# Mutating a minibinder against an aromatic surface of archaeal ACR

The binding site on ACR, a protein from Archaea, posed a problem in covering exposed rings: its loops are rich in phenylalanine, with few charged groups to pair with. The starting design was a helical minibinder of 87 residues. All structures and binding effects described here were computed, and however plausible, none was measured.

Target sequence: MIRNKTSKKVLARNLKHCHSAWAKGLGCMFTFSMKHALIFHFKKQAYADLHMFFVFHPIDVLWLDGKKRVVDLEKKLLPFTYRSARCKSKFVLEFEPGTIQKTRTKLGDLIYFANNA

Starting binder: SLKEEIKSALLNFPKIVMPEEGREELAEELAEILVEKAKENPEKLIDMLKQGYDFVKNNPDYKDQADKEAAIALLETLIEIIKKAAQ

Structure prediction before any mutation:
């Protein structure tokens, strides 16, 4: 389960942790909908650019720092686009489109998820 | 080769959408994935690309029409490349 602790809303009930470059490369590629939220883990805070090549649906994205605070977000990132990172982050979370709006998630919000569940 | 044709199509994608640094490595990685999928089931891959084409073509949310048109052109090119290779 992923929760926004600031807005007190559930972001996703099902999640998959991605730690390897291979898992990151196969995240949403060749999918037509989100089955579960994705959490990409980075060893150190870094600029985490995203590409949407061969992702056949939009997604909502959160970039989190090491304290799991939202440092950047994108609503409805579209197929075949590229989104440059604006801030360093330690986690990138991907959700079905509309999640950010319905949970009223904003910059600075504190996010909860269990590590490696 | 199929990989080289796919990689070339990806590298012709406008650099505004794909950054200059790292685009050759990204194109190589994407081409490898597409080649593997084409070897496994080319008809399924073509169907997925056609569905992606329809999504992009019919989606009103693209802010930049040039990005939308570039994606459509890439998908058309990839479908044609994979169809030819599957003959």
């Amino acid at each position: 389960m992923i929760r926004n602790k600031t807005s007190k809303k559930v972001l996703a009930r099902n999640l998959k942790h991605c730690h390897s470059a291979w898992a990151k490369g196969l995240g949403c590629m060749f999918t037509f909908s989100m089955k579960h939220a994705l959490i990409f883990h980075f060893k150190k805070q870094a600029y985490a650019d995203l590409h949407m090549f061969f992702v056949f649906h939009p997604i909502d994205v959160l970039w989190l720092d090491g304290k799991k605070r939202v440092v950047d977000l994108e609503k409805k990132l579209l197929p075949f686009t590229y989104r440059s990172a604006r801030c360093k982050s330690k986690f990138v979370l991907e959700f079905e489109p509309g999640t950010i709006q319905k949970t009223r998630t904003k910059l600075g919000d504190l996010i909860y998820f269990a590590n490696n569940a | 080769s199929l990989k080289e044709e796919i990689k070339s199509a990806l590298l012709n994608f406008p650099k505004i959408v794909m950054p200059e640094e790292g685009r050759e490595e990204l194109a190589e990685e994407l081409a490898e994935i597409l080649v593997e999928k084409a070897k496994e089931n080319p008809e399924k891959l073509i169907d997925m690309l056609k569905q992606g084409y329809d999504f992009v073509k019919n989606n009103p949310d693209y802010k930049d029409q040039a990005d939308k048109e570039a994606a459509i052109a890439l998908l058309e090119t990839l479908i044609e490349i994979i169809k030819k290779a599957a003959q």

Each round mutated the best design so far, called the baseline, and was compared with it. Only predicted gains were carried forward.

## 1. Gly52→Ser

Binder Gly52, in helix 3, only grazed target Phe32 and Phe56. Serine left predicted binding about the same. It rested against Phe56, but binder Val56 lost target Phe80, so one contact may have offset the other.

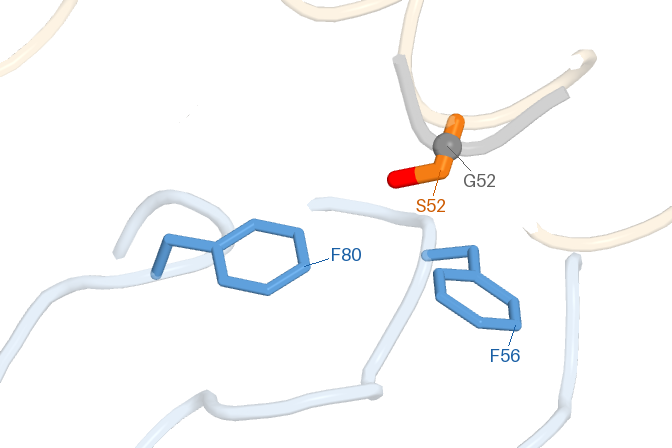
Gly52→Ser near target Phe56 and Phe80, with the old side chain gray, the new one orange and target residues blue. Each close-up shows one of several predicted models, with close polar atoms joined by dashes; the text counts only contacts that most of the models share.

## 2. Leu30→Phe

In helix 2, binder Leu30 lay against target Met29, Phe53 and Phe54. Phenylalanine was predicted to weaken binding. The ring added target His51, but binder Leu26 lost both His51 and Phe53, suggesting that the extra bulk displaced a neighbor.

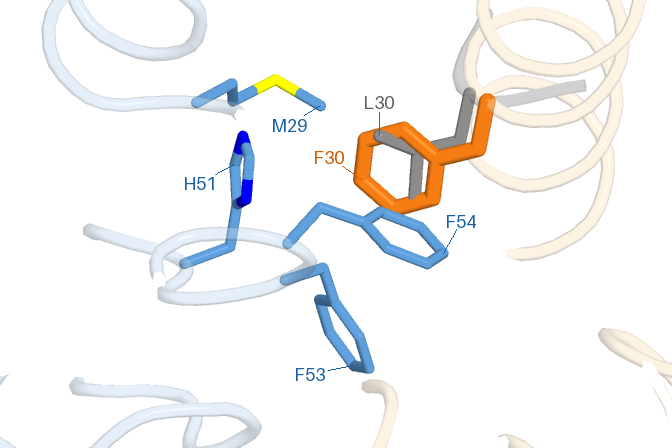
Leu30→Phe with target Met29, His51, Phe53 and Phe54.

## 3. Gly52→Ala

Alanine replaced the binder glycine that brushed target Phe32 and Phe56. The model found no appreciable change. The methyl group met Phe56, so this position appeared to accept a small side chain without profiting from it.

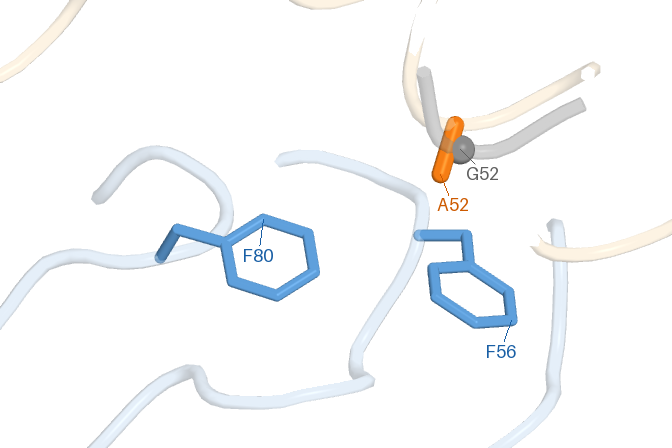
Gly52→Ala with target Phe56 and Phe80.

## 4. Leu10→Arg

Binder Leu10, in helix 1, packed against target Phe54. The arginine variant was less likely to bind, by the model. Arg10 made no stable target contact, probably because its charged tip favored water over this nonpolar patch.

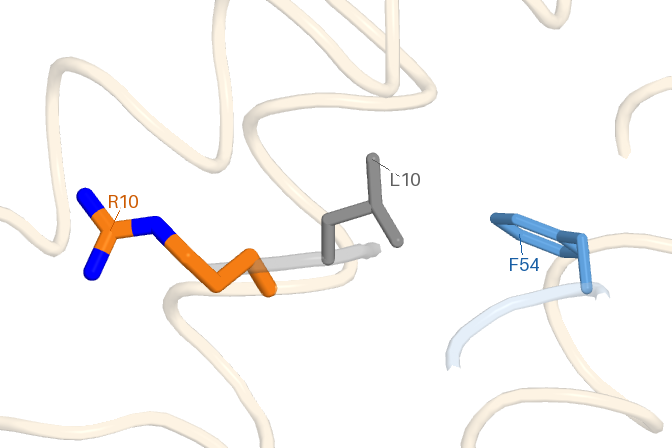
Leu10→Arg with target Phe54.

## 5. Tyr62→His

Binder Tyr62, in the loop after helix 3, leaned on target Leu78 and hydrogen-bonded to the backbone of Pro79. Histidine brought a predicted loss. Apparently too short to keep that bond, it only skimmed Pro79. Binder Phe55 gained target His57, but binder Ile33, Met48 and Asp61 each lost a contact.

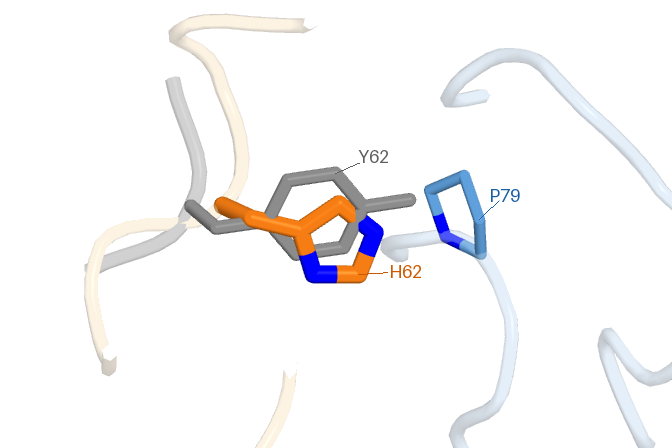
Tyr62→His near target Pro79, with the old binder laid onto the new pose.

## 6. Met48→Val

From helix 3, binder Met48 contacted target Phe30 and Phe32. Valine was predicted to weaken binding. It kept both partners and added Phe56, while binder Phe55 gained target His57, so the contacts did not explain the loss. Flexible methionine may simply have fitted the rings better.

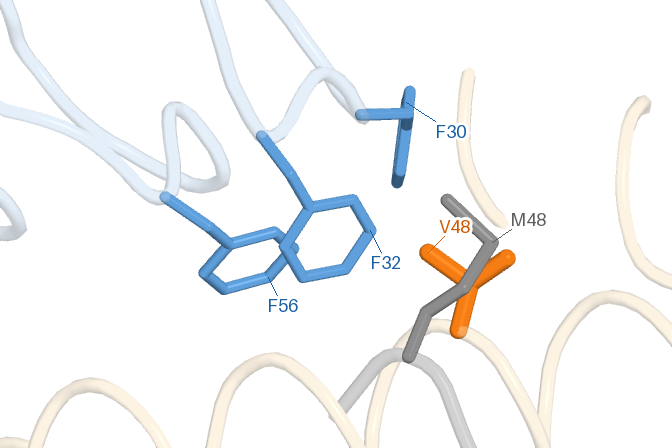
Met48→Val with target Phe30, Phe32 and Phe56.

## 7. Leu26→Tyr

Binder Leu26, in helix 2, sat against target His51 and Phe53. Tyrosine gave a predicted loss. Both contacts survived, but binder Ile33 came away from target Met29, perhaps because the larger ring shifted the helix.

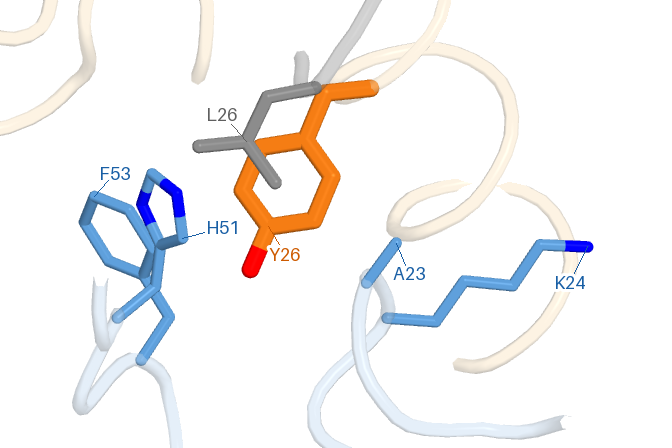
Leu26→Tyr with target Ala23, Lys24, His51 and Phe53.

## 8. Phe55→Ala

The ring of binder Phe55, in helix 3, covered target Pro58 and Pro79. With alanine, predicted binding was essentially unchanged. Ala55 left both prolines and merely grazed target Phe56, implying that the ring was dispensable.

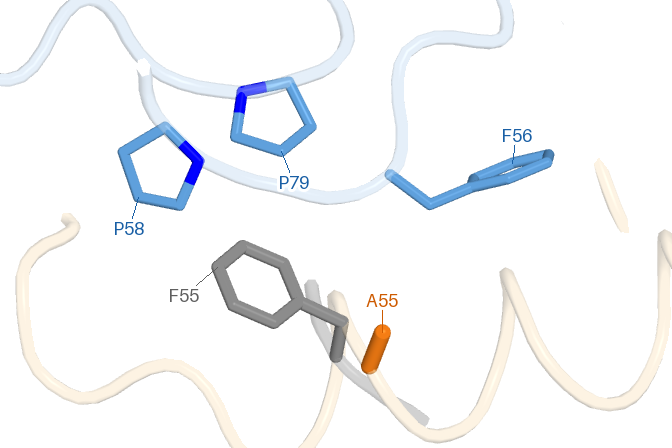
Phe55→Ala with target Phe56, Pro58 and Pro79.

## 9. Ile33→Tyr

Binder Ile33, in helix 2, touched target Met29 and Phe30. By the model, tyrosine made binding less likely. It kept both partners, but binder Lys37, one turn along, lost target Phe30, possibly crowded out by the ring.

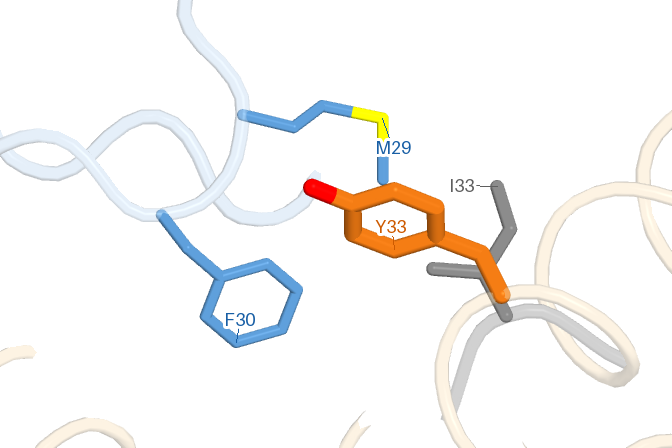
Ile33→Tyr with target Met29 and Phe30.

## 10. Phe55→Tyr

This mutation added a hydroxyl to the binder ring lying on target Pro58 and Pro79. The prediction stayed about level. Tyr55 kept Pro79 and exchanged Pro58 for target Phe56 and His57, suggesting that several packing arrangements served equally well.

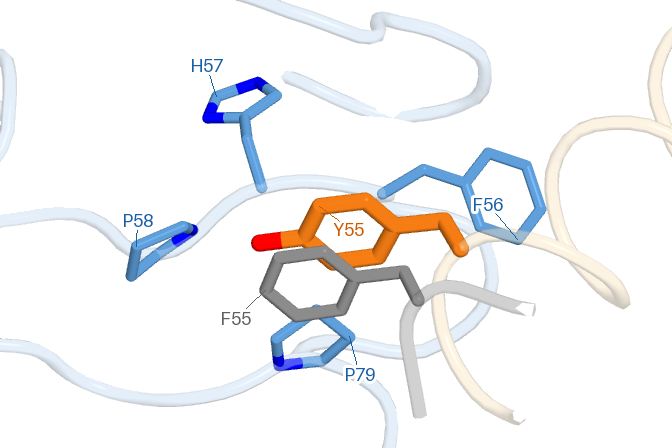
Phe55→Tyr with target Phe56, His57, Pro58 and Pro79.

## 11. Asp67→Gly

Binder Asp67, in helix 4, had no lasting contact with the target. Glycine was predicted to strengthen binding and entered the baseline. It made no stable contact either, leaving the gain unexplained, although removing a charge or freeing the backbone could have acted indirectly.

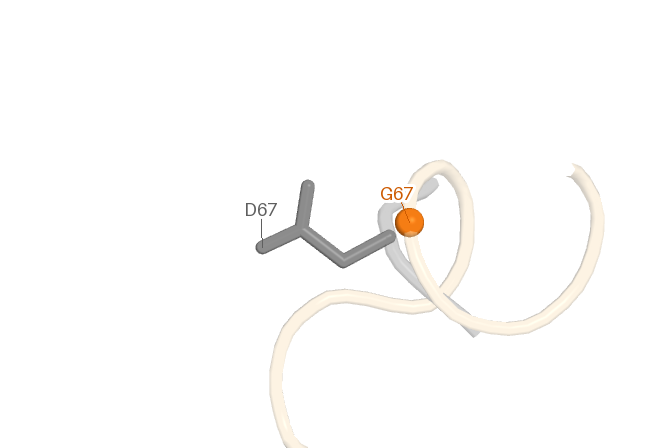
Asp67→Gly, with no target residue close enough to be drawn.

## 12. Leu30→Phe

On the Gly67 baseline, phenylalanine again replaced the binder leucine touching target Met29, Phe53 and Phe54. The result was a predicted loss. As before, the ring reached target His51 while binder Leu26 lost His51 and Phe53, and binder Val56 also left target Phe80. The repeat supported crowding as the cause.

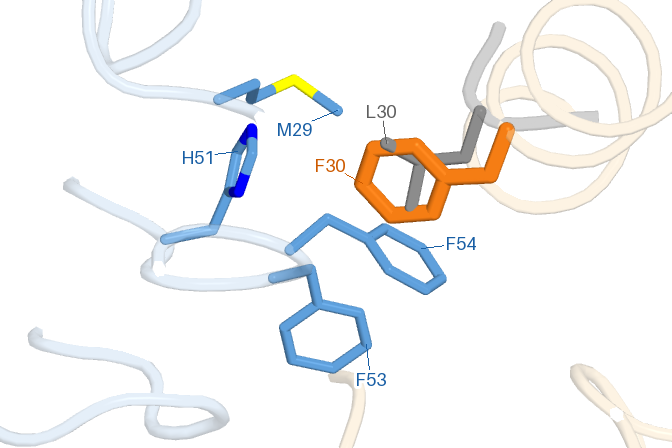
Leu30→Phe with target Met29, His51, Phe53 and Phe54.

## 13. Ile33→Glu

Glutamate replaced the binder isoleucine resting on target Met29 and Phe30. Predicted binding held roughly steady. Glu33 kept Met29 and traded Phe30 for target Leu26. The position probably lay at the rim, where a slim chain could pack and leave its charge in water, although tyrosine's bulk fitted poorly.

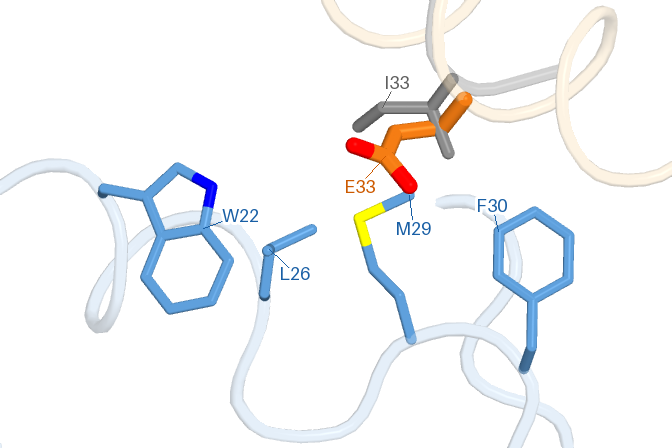
Ile33→Glu with target Trp22, Leu26, Met29 and Phe30.

## 14. Tyr62→Phe

Binder Tyr62, which touched target Leu78 and hydrogen-bonded to the Pro79 backbone, was stripped of its hydroxyl. A large predicted loss followed. Phe62 packed against Pro79 but lost the bond and Leu78. Binder Met48 left target Phe32, and binder Phe55 moved from target Pro58 to Phe56 and His57. Together with the histidine result, this suggested that the hydroxyl anchored this end of the interface.

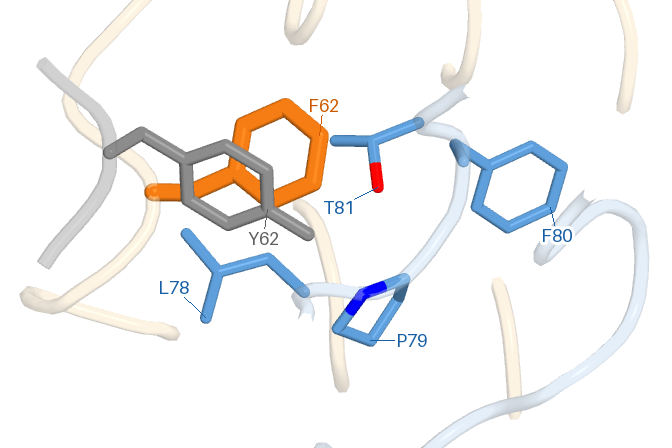
Tyr62→Phe with target Leu78, Pro79, Phe80 and Thr81.

## 15. Leu34→Asn

Binder Leu34, in helix 2, bridged target Phe30 and Phe54. The asparagine variant was more likely to bind, by the model, and became the baseline. Asn34 kept only Phe54, and binder Val56 lost target Phe80, so the contacts offered no explanation for the gain.

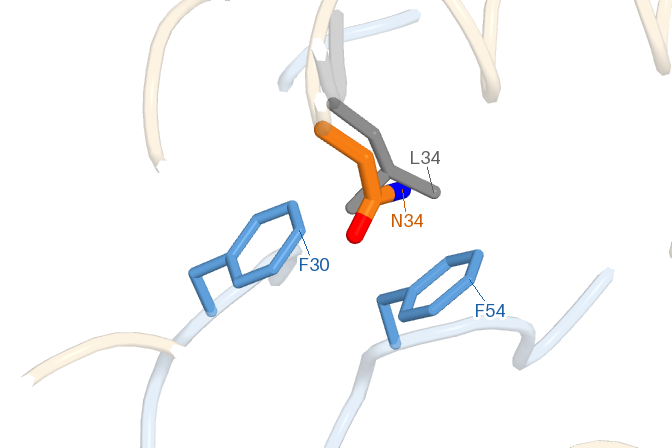
Leu34→Asn with target Phe30 and Phe54.

## 16. Pro14→Phe

In helix 1, binder Pro14 made no persistent target contact. Phenylalanine produced a predicted gain and was carried forward. The new ring met target Phe53, and binder Phe13 reached target Phe80, although binder Met18, Ile33 and Asp61 each gave up a contact. Aromatic packing probably helped, as may the removal of a proline from a helix.

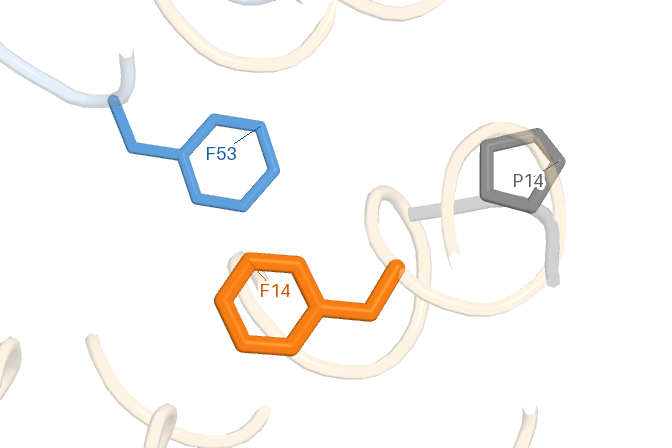
Pro14→Phe with target Phe53, the old binder laid onto the new pose.

## 17. Phe55→Glu

Binder Phe55 still lay on target Pro58 and Pro79 when glutamate replaced it. The mutation was predicted to weaken binding greatly, and the model could not place the binder reliably. Since alanine and tyrosine had been tolerated on an earlier baseline, the likely cause was a charge in nonpolar surroundings rather than the missing ring.

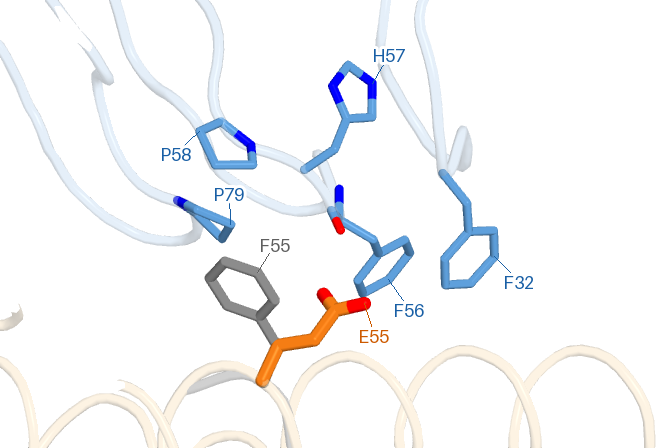
Phe55→Glu with target Phe32, Phe56, His57, Pro58 and Pro79, the variant laid onto the earlier design's pose.

## The resulting design

The best design came from round 16 and carried Pro14→Phe/Leu34→Asn/Asp67→Gly. It was far more likely to bind than the starting design, by the model, and its interface was predicted with confidence.

Final binder: SLKEEIKSALLNFFKIVMPEEGREELAEELAEINVEKAKENPEKLIDMLKQGYDFVKNNPDYKDQAGKEAAIALLETLIEIIKKAAQ

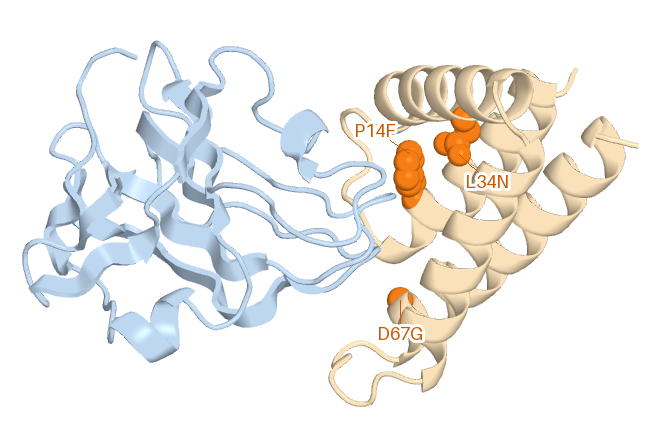
The whole final complex, with the target pale blue, the binder pale orange and side chains that differ from the start as orange spheres.

## What this target wants from a binder

The predictions favored closely fitted, mostly nonpolar cover for the target's rings. Binder Phe13, Phe14, Val17, Leu26 and Leu30 surrounded target Phe53, while binder Leu10, Leu30, Leu49 and Leu78 met target Phe54. Binder Met48 spanned target Phe30, Phe32 and Phe56, and binder Phe13 joined helix 4 on target Phe80. Of these positions, those tested favored leucine at 10, 26 and 30, phenylalanine at 14 and methionine at 48.

The clearest polar preference was for binder Tyr62, with its hydrogen bond to the backbone of target Pro79. The nearby salt bridge from binder Asp61 to target Lys76 persisted but was not tested. Asparagine at binder position 34 and glycine at 67 were favored for unclear reasons, while 52 accepted small residues, 55 alanine or an aromatic ring, and 33 glutamate.

The predictions argued against arginine at binder position 10, glutamate at 55, aromatic bulk at 26, 30 or 33, valine at 48 and removal of the Tyr62 hydroxyl. An added contact was not enough in itself, particularly when a neighboring residue lost its own.